A phenylalanine sits in a loop of the target, offering an aromatic ring to any helix that lies across it. Around it are tyrosines, a proline and several arginines. The target is a DUF6699 domain-containing protein from Strophariaceae, and the binder is a 74-residue helical minibinder.

Target sequence: MTELIINPLLAYSQHDLAPQSLGGPFPCPIVWDMRRPTEYVHYIGSGQPLTFADLAQLATQPLRESLEITCGFFPGDWPIKITRPAGITVTDVLEAICASMLRRISHAEWNALSEREQGRIKKEFDARWQAADDGGECRQNGVLRKDCLLQHTLFGGLSVYPGMQDKLILSVRRAR

Starting binder: MLEELLRAFQEGTLQEMIAAAEQGNDDAIRKLLRELFGVPEELLEDDETFHEYKFIFFEAMANLFQRLHRERRQ

Modelled complex:
Amino acid sequence: MTELIINPLLAYSQHDLAPQSLGGPFPCPIVWDMRRPTEYVHYIGSGQPLTFADLAQLATQPLRESLEITCGFFPGDWPIKITRPAGITVTDVLEAICASMLRRISHAEWNALSEREQGRIKKEFDARWQAADDGGECRQNGVLRKDCLLQHTLFGGLSVYPGMQDKLILSVRRAR
Amino acid sequence: MLEELLRAFQEGTLQEMIAAAEQGNDDAIRKLLRELFGVPEELLEDDETFHEYKFIFFEAMANLFQRLHRERRQ
């Protein structure tokens, strides 16, 4: 039985957790603010964008035609489901996360948030539409999932859920 | 925090609460922070403080999952 291996470009990579490992290196080799398009993904050290060859790599070994990505840090139950009969690629993963972040938050999800959380997210939403060239339309379209990330907007890598070959856990990092 | 979480996961204690926390259930996360990690309840009432502990909790979970997965590969 082969255990799933996540492409190193996407993999959460962390040494044994030390009690004071704060302010350490990023947990994966790419830097990406998930609120931005995937073209802004770049290597942490060099700052260079990913190449077409990098993006075309399979996301996992062995390849998977179907994956589900979840993140417990998100304020909602937002599973990201990916299907690709030829095998899910690095690009497919990044694009699926990006597309999920562009979805509107539902009224039920909004109403389940505390008043304080709603206020913090509204500040992110207001900053977004006030900066947009099409601000009136952005305002009318409402709060997006990406407005809810607050300070933890960076992609932090993927981990395999123990005992499940098709479920990955997304980590996030604080933006600074 | 990792060692306490690893012990709870291996012993099968709090499995339902850990699963709920993984799905973003903030009440489950708060309960785990209080009961497993001893975080005072008054600290968790502040949203910014809770968010920092939530981040630390999920960093520990990712580390645990990576270790458990690595062990399976061997």

Every structure and outcome here is a computed prediction, untested by experiment. Each candidate is compared with the template, the best design so far. Mutations are always in the binder, whose helix 5 supplies most of the starting interface.

## Positions 54, 59 and 72

Q: Lys54 lies against target Phe73 and hydrogen-bonds to its backbone, Glu59 engages target Tyr12 and Arg173, and Arg72 touches target Glu3. What follows from K54E, E59D and R72Q?

A: The candidate ranks worse, with no reliable placement on the target. Glutamate cannot donate lysine's hydrogen bond, and aspartate has less reach, but neither can be blamed individually.

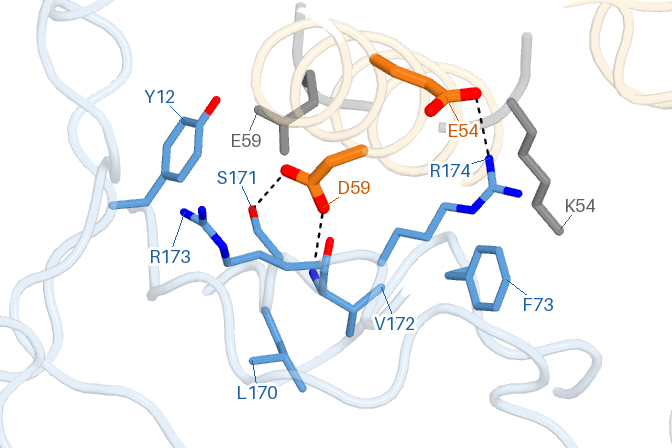
E59D and K54E near target Tyr12, Phe73 and Arg173, with old side chains gray, new ones orange and target residues blue. Dashes in these pictures mark polar contacts in a single prediction; the description keeps to bonds found in a majority of the models.

## Positions 9, 62 and 73

Q: Phe9 in helix 1 rests on target Pro162, Ala62 on target Tyr12, and Arg73 on target Glu3 and Ile5. How do F9I, A62Y and R73N fare?

A: They are predicted to bind worse, and the binder's position becomes uncertain. Crowding at 62 is one possible cause.

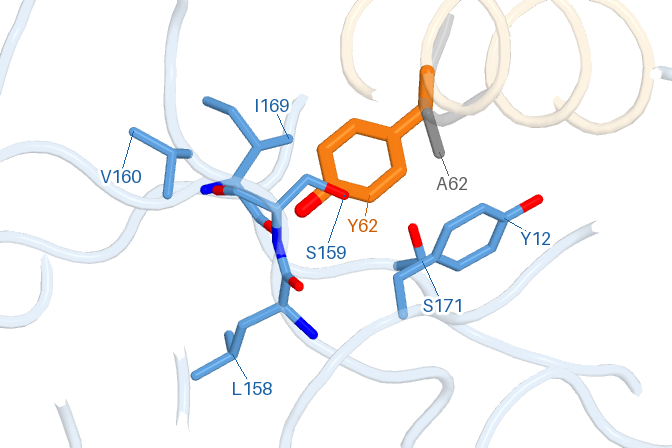
A62Y laid onto the template's pose, near target Tyr12 and Ser159.

## Position 55

Q: Phe55 lies against target His152. What does F55E do?

A: It ranks worse and yields no trustworthy pose. In this template, a charge may not compensate for the lost ring.

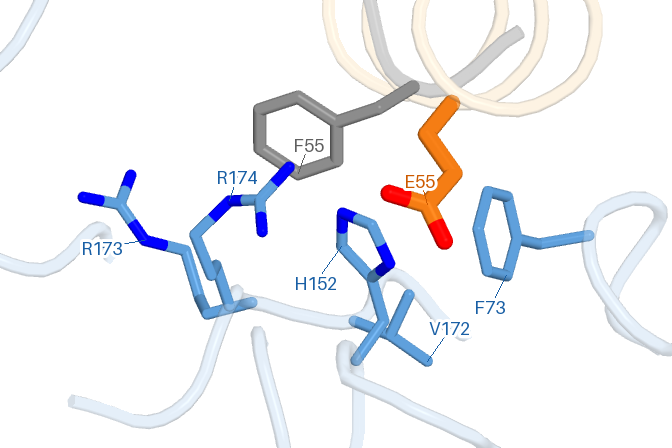
F55E laid onto the template's pose, near target Phe73, His152 and Arg174.

## Positions 24, 47 and 72

Q: Loop residue Gly24 grazes target Gly72 and Phe74, Asp47 meets target Arg116, and Arg72 meets target Glu3. What about G24A, D47L and R72V?

A: Predicted binding is worse, without a dependable pose. Removing an acid beside an arginine could hurt, as could restricting a glycine loop.

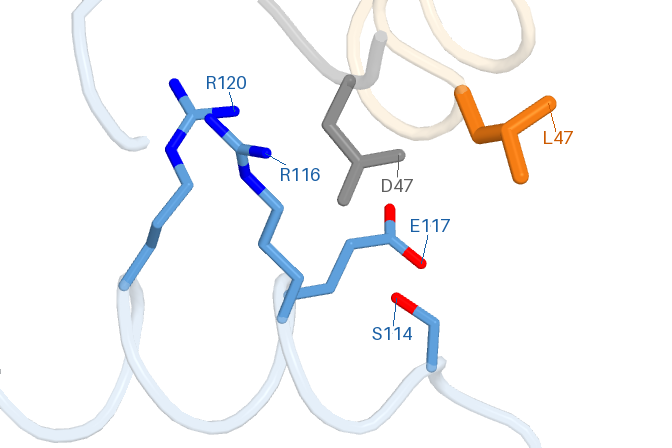
D47L laid onto the template's pose, near target Arg116 and Arg120.

## Position 51

Q: His51 only brushes target Phe73, Glu117 and Arg120. Does H51D matter?

A: The ranking is about the same. Asp51 forms a salt bridge with target Arg120, but binder Asp46 loses its bridge to target Arg116, perhaps offsetting the gain.

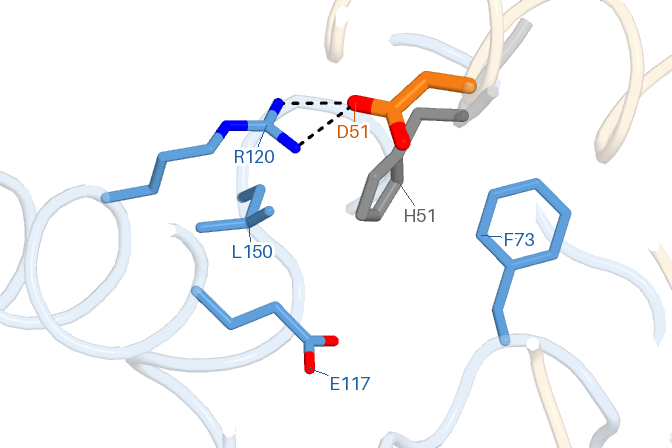
H51D beside target Phe73, Glu117 and Arg120.

## Position 54

Q: Lys54 touches both the ring and the backbone of target Phe73. What happens with K54L?

A: The candidate is predicted to bind worse and has no convincing placement. Leucine, like glutamate earlier, lacks a side-chain hydrogen-bond donor, suggesting that lysine's amine helps position the binder.

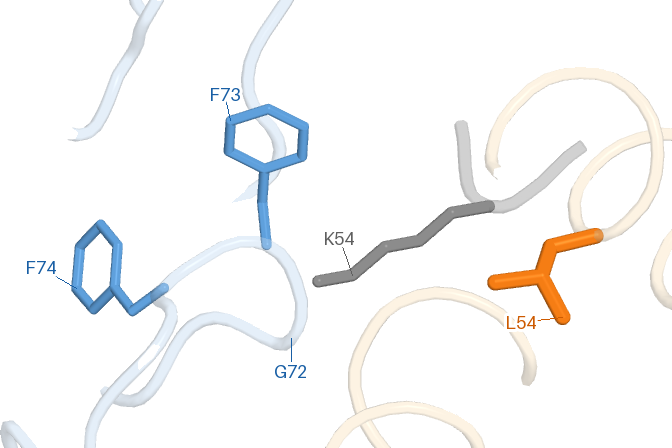
K54L beside target Gly72, Phe73 and Phe74.

## Position 48

Q: Glu48 sits at the fringe of target Arg116 and Arg120. What comes of E48D?

A: The ranking hardly moves. Asp48 pairs with target Arg120, while binder Gln66 loses a hydrogen bond to target Gln14. A peripheral ion pair may be worth little when water competes for it.

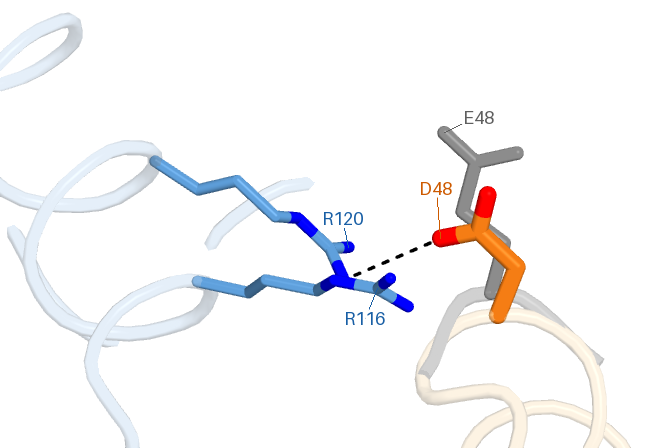
E48D beside target Arg116 and Arg120.

## Position 23

Q: Gln23 in helix 2 makes glancing contact with target Gly72. How does Q23R compare?

A: It ranks better, so Arg23 enters the template. The long, positive side chain reaches target Asp77 and forms a salt bridge, a likely source of the gain.

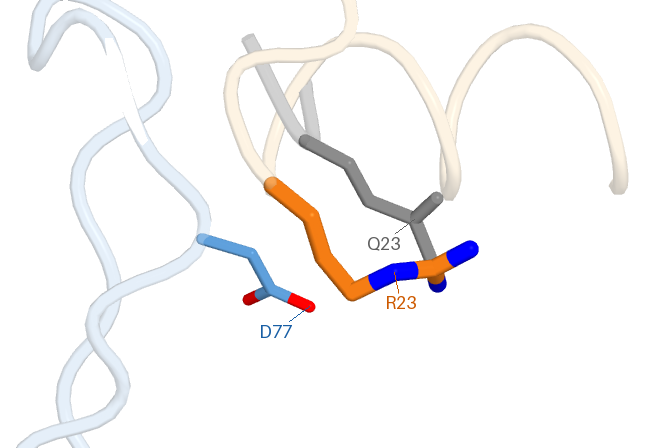
Q23R beside target Asp77.

## Position 22

Q: Glu22 hydrogen-bonds to target Thr70 and Gly72, pairs with target Lys167, and lies on target Tyr161 and Ile169. What does E22Y bring?

A: This candidate is predicted to bind better and becomes the template. Tyr22 covers target Gly72, Tyr161 and Ile169, a largely nonpolar patch that probably suits a ring. The gain comes despite losing the Lys167 pairing and binder Arg23's salt bridge.

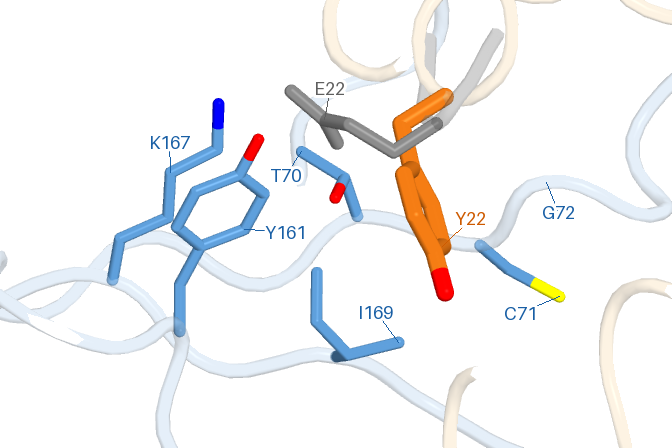
E22Y among target Gly72, Tyr161, Lys167 and Ile169.

## Positions 23, 48 and 73

Q: Arg23 touches target Asp77, Glu48 pairs with target Arg116, and Arg73 rests on target Glu3 and Ile5. Where do R23Q, E48D and R73K lead?

A: To a worse ranking. Gln23 keeps the Asp77 contacts and Asp48 adds a bridge to target Arg120, but Lys73 no longer reaches target Ile5. That loss, or the missing charge at 23, may be responsible.

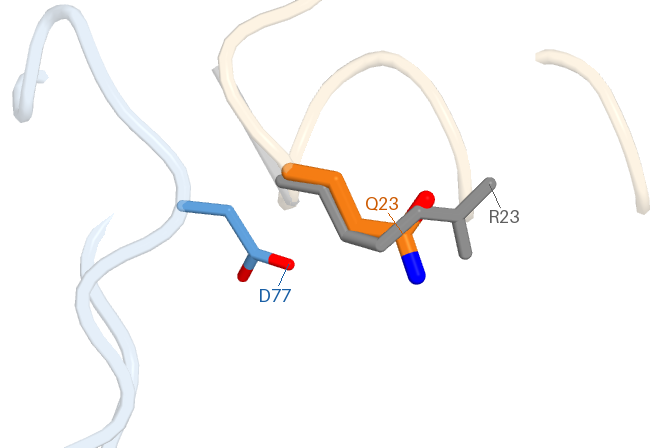
R23Q beside target Asp77.

## Position 62

Q: Ala62 sits against target Tyr12. What does A62Y do on its own?

A: Predicted binding is far worse. Tyr62 touches target Tyr12, Gln14 and Ser159, yet binder Phe9, Tyr22 and Phe55 all lose contacts. The bulky ring probably pushes the binder out of register, consistent with the earlier candidate that carried it.

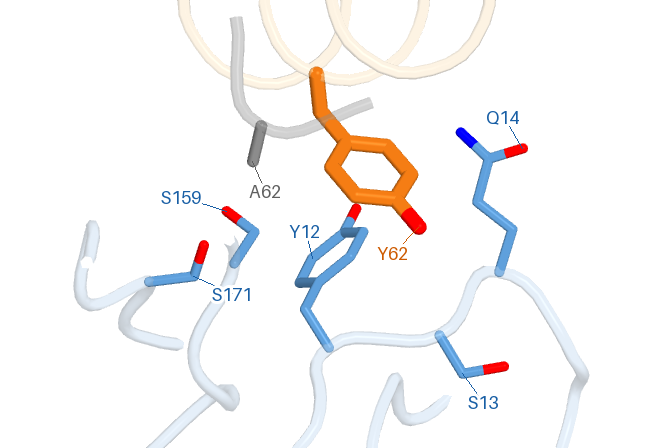
A62Y beside target Tyr12, Gln14 and Ser159.

## Position 72

Q: Arg72 lies against target Glu3. What is the effect of R72A?

A: The candidate ranks about level with the template, which stays. Alanine still touches Glu3, so the arginine's charge seems dispensable.

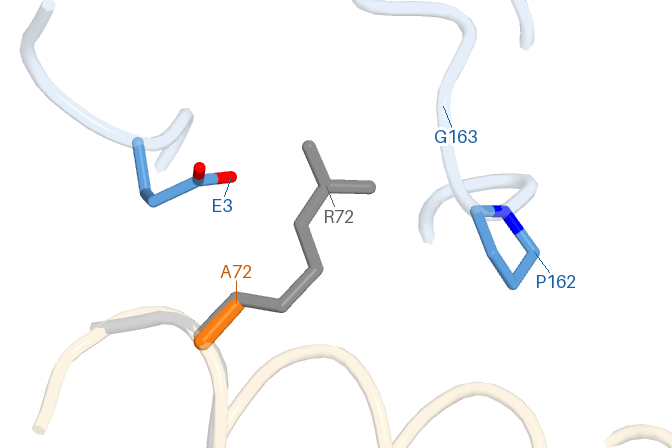
R72A near target Glu3, Pro162 and Gly163.

## Positions 58, 59 and 66

Q: Phe58 covers target Gly72 and Phe73, Glu59 engages target Tyr12 and Arg173, and Gln66 hydrogen-bonds to the backbone of target Tyr12 and Ser13. How do F58H, E59F and Q66M perform?

A: They rank far worse, and no credible pose emerges. Making a packing ring more polar while removing a salt-bridging acid could explain this, though no mutation is isolated.

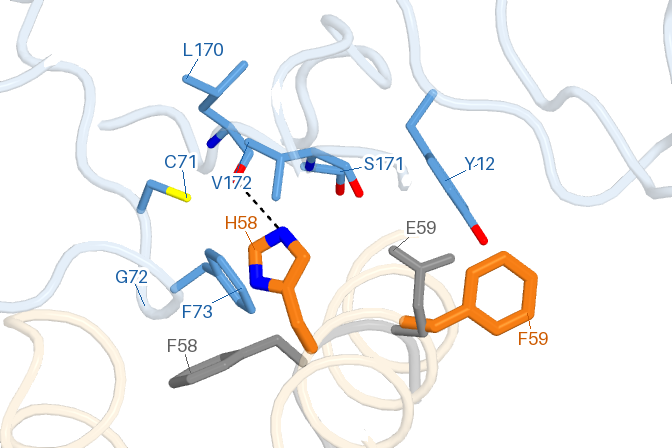
E59F and F58H near target Tyr12, Gly72 and Phe73.

## Positions 63, 66 and 72

Q: Asn63 skims target Tyr12, Gln66 bonds to the backbone of target Tyr12 and Ser13, and Arg72 touches target Glu3. What about N63D, Q66N and R72A?

A: Predicted binding is essentially unchanged. Asp63 hydrogen-bonds to Tyr12 as binder Glu59 lets go of it, Asn66 bonds to Tyr12 and target Ser159, and Ala72 scarcely reaches Glu3. This looks like an even exchange of polar contacts.

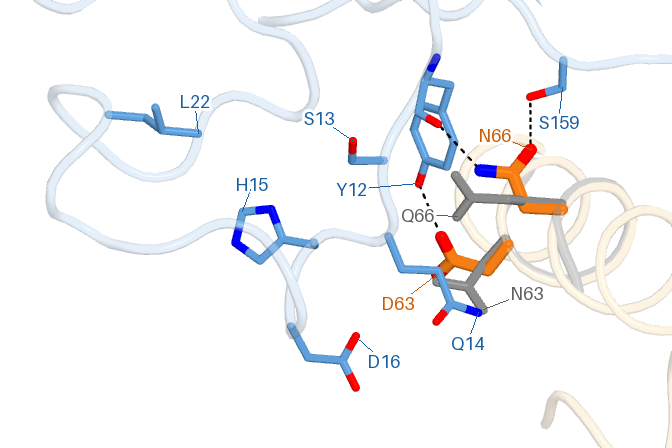
Q66N and N63D near target Tyr12, Ser13 and Ser159.

## Positions 65, 67 and 70

Q: Phe65 nestles against target Tyr161, Pro162 and Ile169, Arg67 grazes target Asp16, and Arg70 touches target His15. What follows from F65H, R67I and R70L?

A: The candidate ranks worse. His65 touches target Ser159 and Pro162 but leaves Tyr161 and Ile169, while Ile67 and Leu70 find no lasting partner. Poorer coverage of the nonpolar patch is a plausible cause.

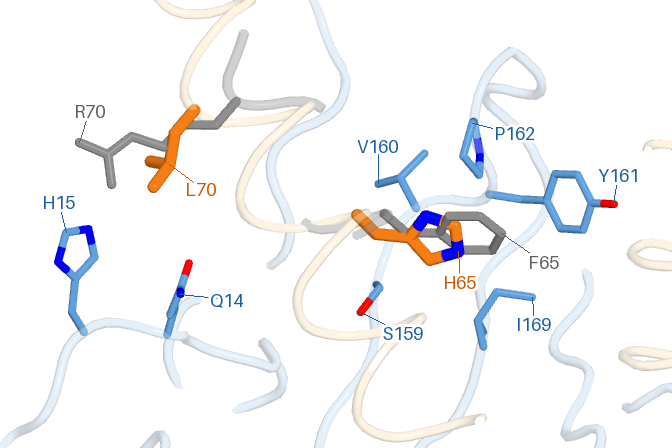
F65H and R70L near target His15, Tyr161, Pro162 and Ile169.

## Positions 51, 55 and 66

Q: His51 now hydrogen-bonds to target Glu117 and Arg120, Phe55 rests on target His152, and Gln66 bonds to the backbone of target Tyr12 and Ser13. How do H51D, F55E and Q66V fare?

A: Together they are predicted to bind better, and all three join the template. Asp51 pairs with target Arg120, Glu55 hydrogen-bonds to His152 and pairs with target Arg174, and Val66 lies against target Tyr12 and Gln14.

The acids plausibly suit this arginine-rich region. Yet on the starting design H51D was neutral and F55E ranked worse, so any benefit from them appears to depend on the other mutations present.

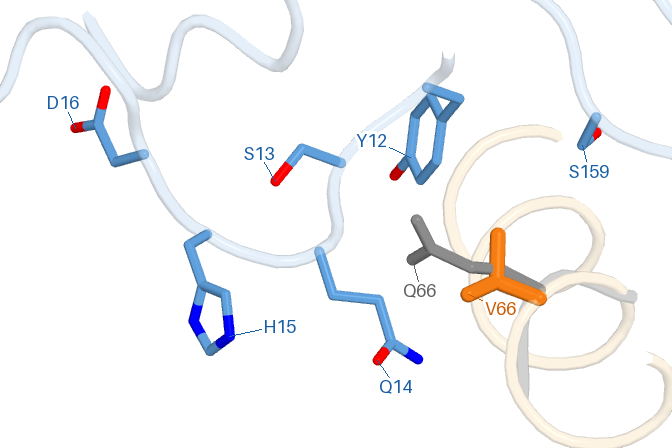
Q66V beside target Tyr12, Ser13 and Gln14.

## Positions 9, 18 and 69

Q: Phe9 lies on target Tyr161 and Pro162, Ile18 brushes Tyr161, and His69 contacts target Leu4 and Val160. What do F9W, I18V and H69N do?

A: The candidate ranks better and becomes the template. Trp9 keeps the same partners, Val18 stays marginal, and Asn69 hydrogen-bonds to the backbone of Val160. Binder Tyr22 also regains contact with target Gly72 and Tyr161, lost in the previous step. Closer packing around Tyr161 may explain the gain, but the credit cannot be divided.

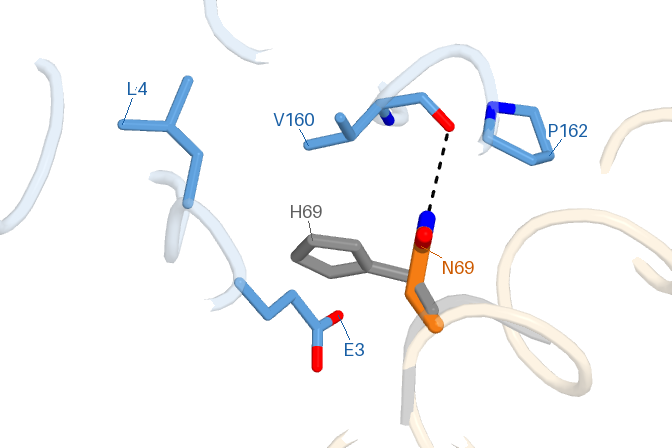
H69N near target Glu3, Leu4, Val160 and Pro162.

## What the predictions favor

The best design carries F9W, I18V, E22Y, Q23R, H51D, F55E, Q66V and H69N. It ranks far better than the start, and its interface is modelled with confidence.

Final binder: MLEELLRAWQEGTLQEMVAAAYRGNDDAIRKLLRELFGVPEELLEDDETFDEYKEIFFEAMANLFVRLNRERRQ

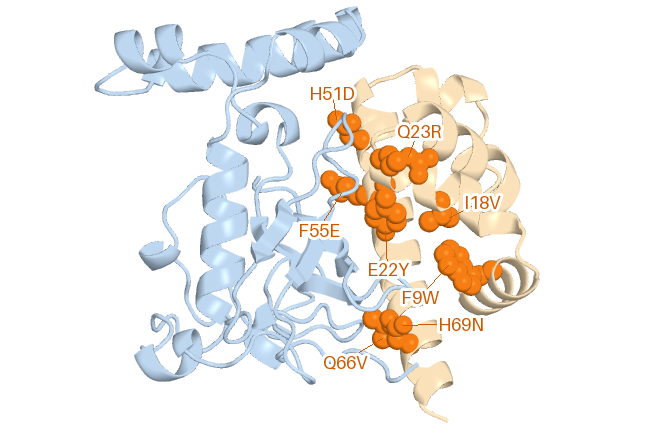
The final complex, with the target pale blue, the binder pale orange and side chains that differ from the start as orange spheres.

The predictions favor aromatic rings at binder positions 9, 22 and 65 around target Tyr161, Pro162 and Ile169. Against the target's Phe73 loop, they favor keeping Phe58 and Lys54. Near target Tyr12, position 62 does best small, and valine is accommodated at 66.

Arginine is favored at binder position 23, beside target Asp77. The best design also sets acids at 47, 51, 55 and 59 against target Arg116, Arg120, Arg174 and Arg173, respectively, although the acids at 51 and 55 are favored only in combination with other mutations. Position 72 tolerates alanine.

The predictions argue against a bulky ring at 62, against leucine at 54 and, less certainly, against histidine at 58 or 65. They also caution against counting on an added salt bridge alone to improve a design.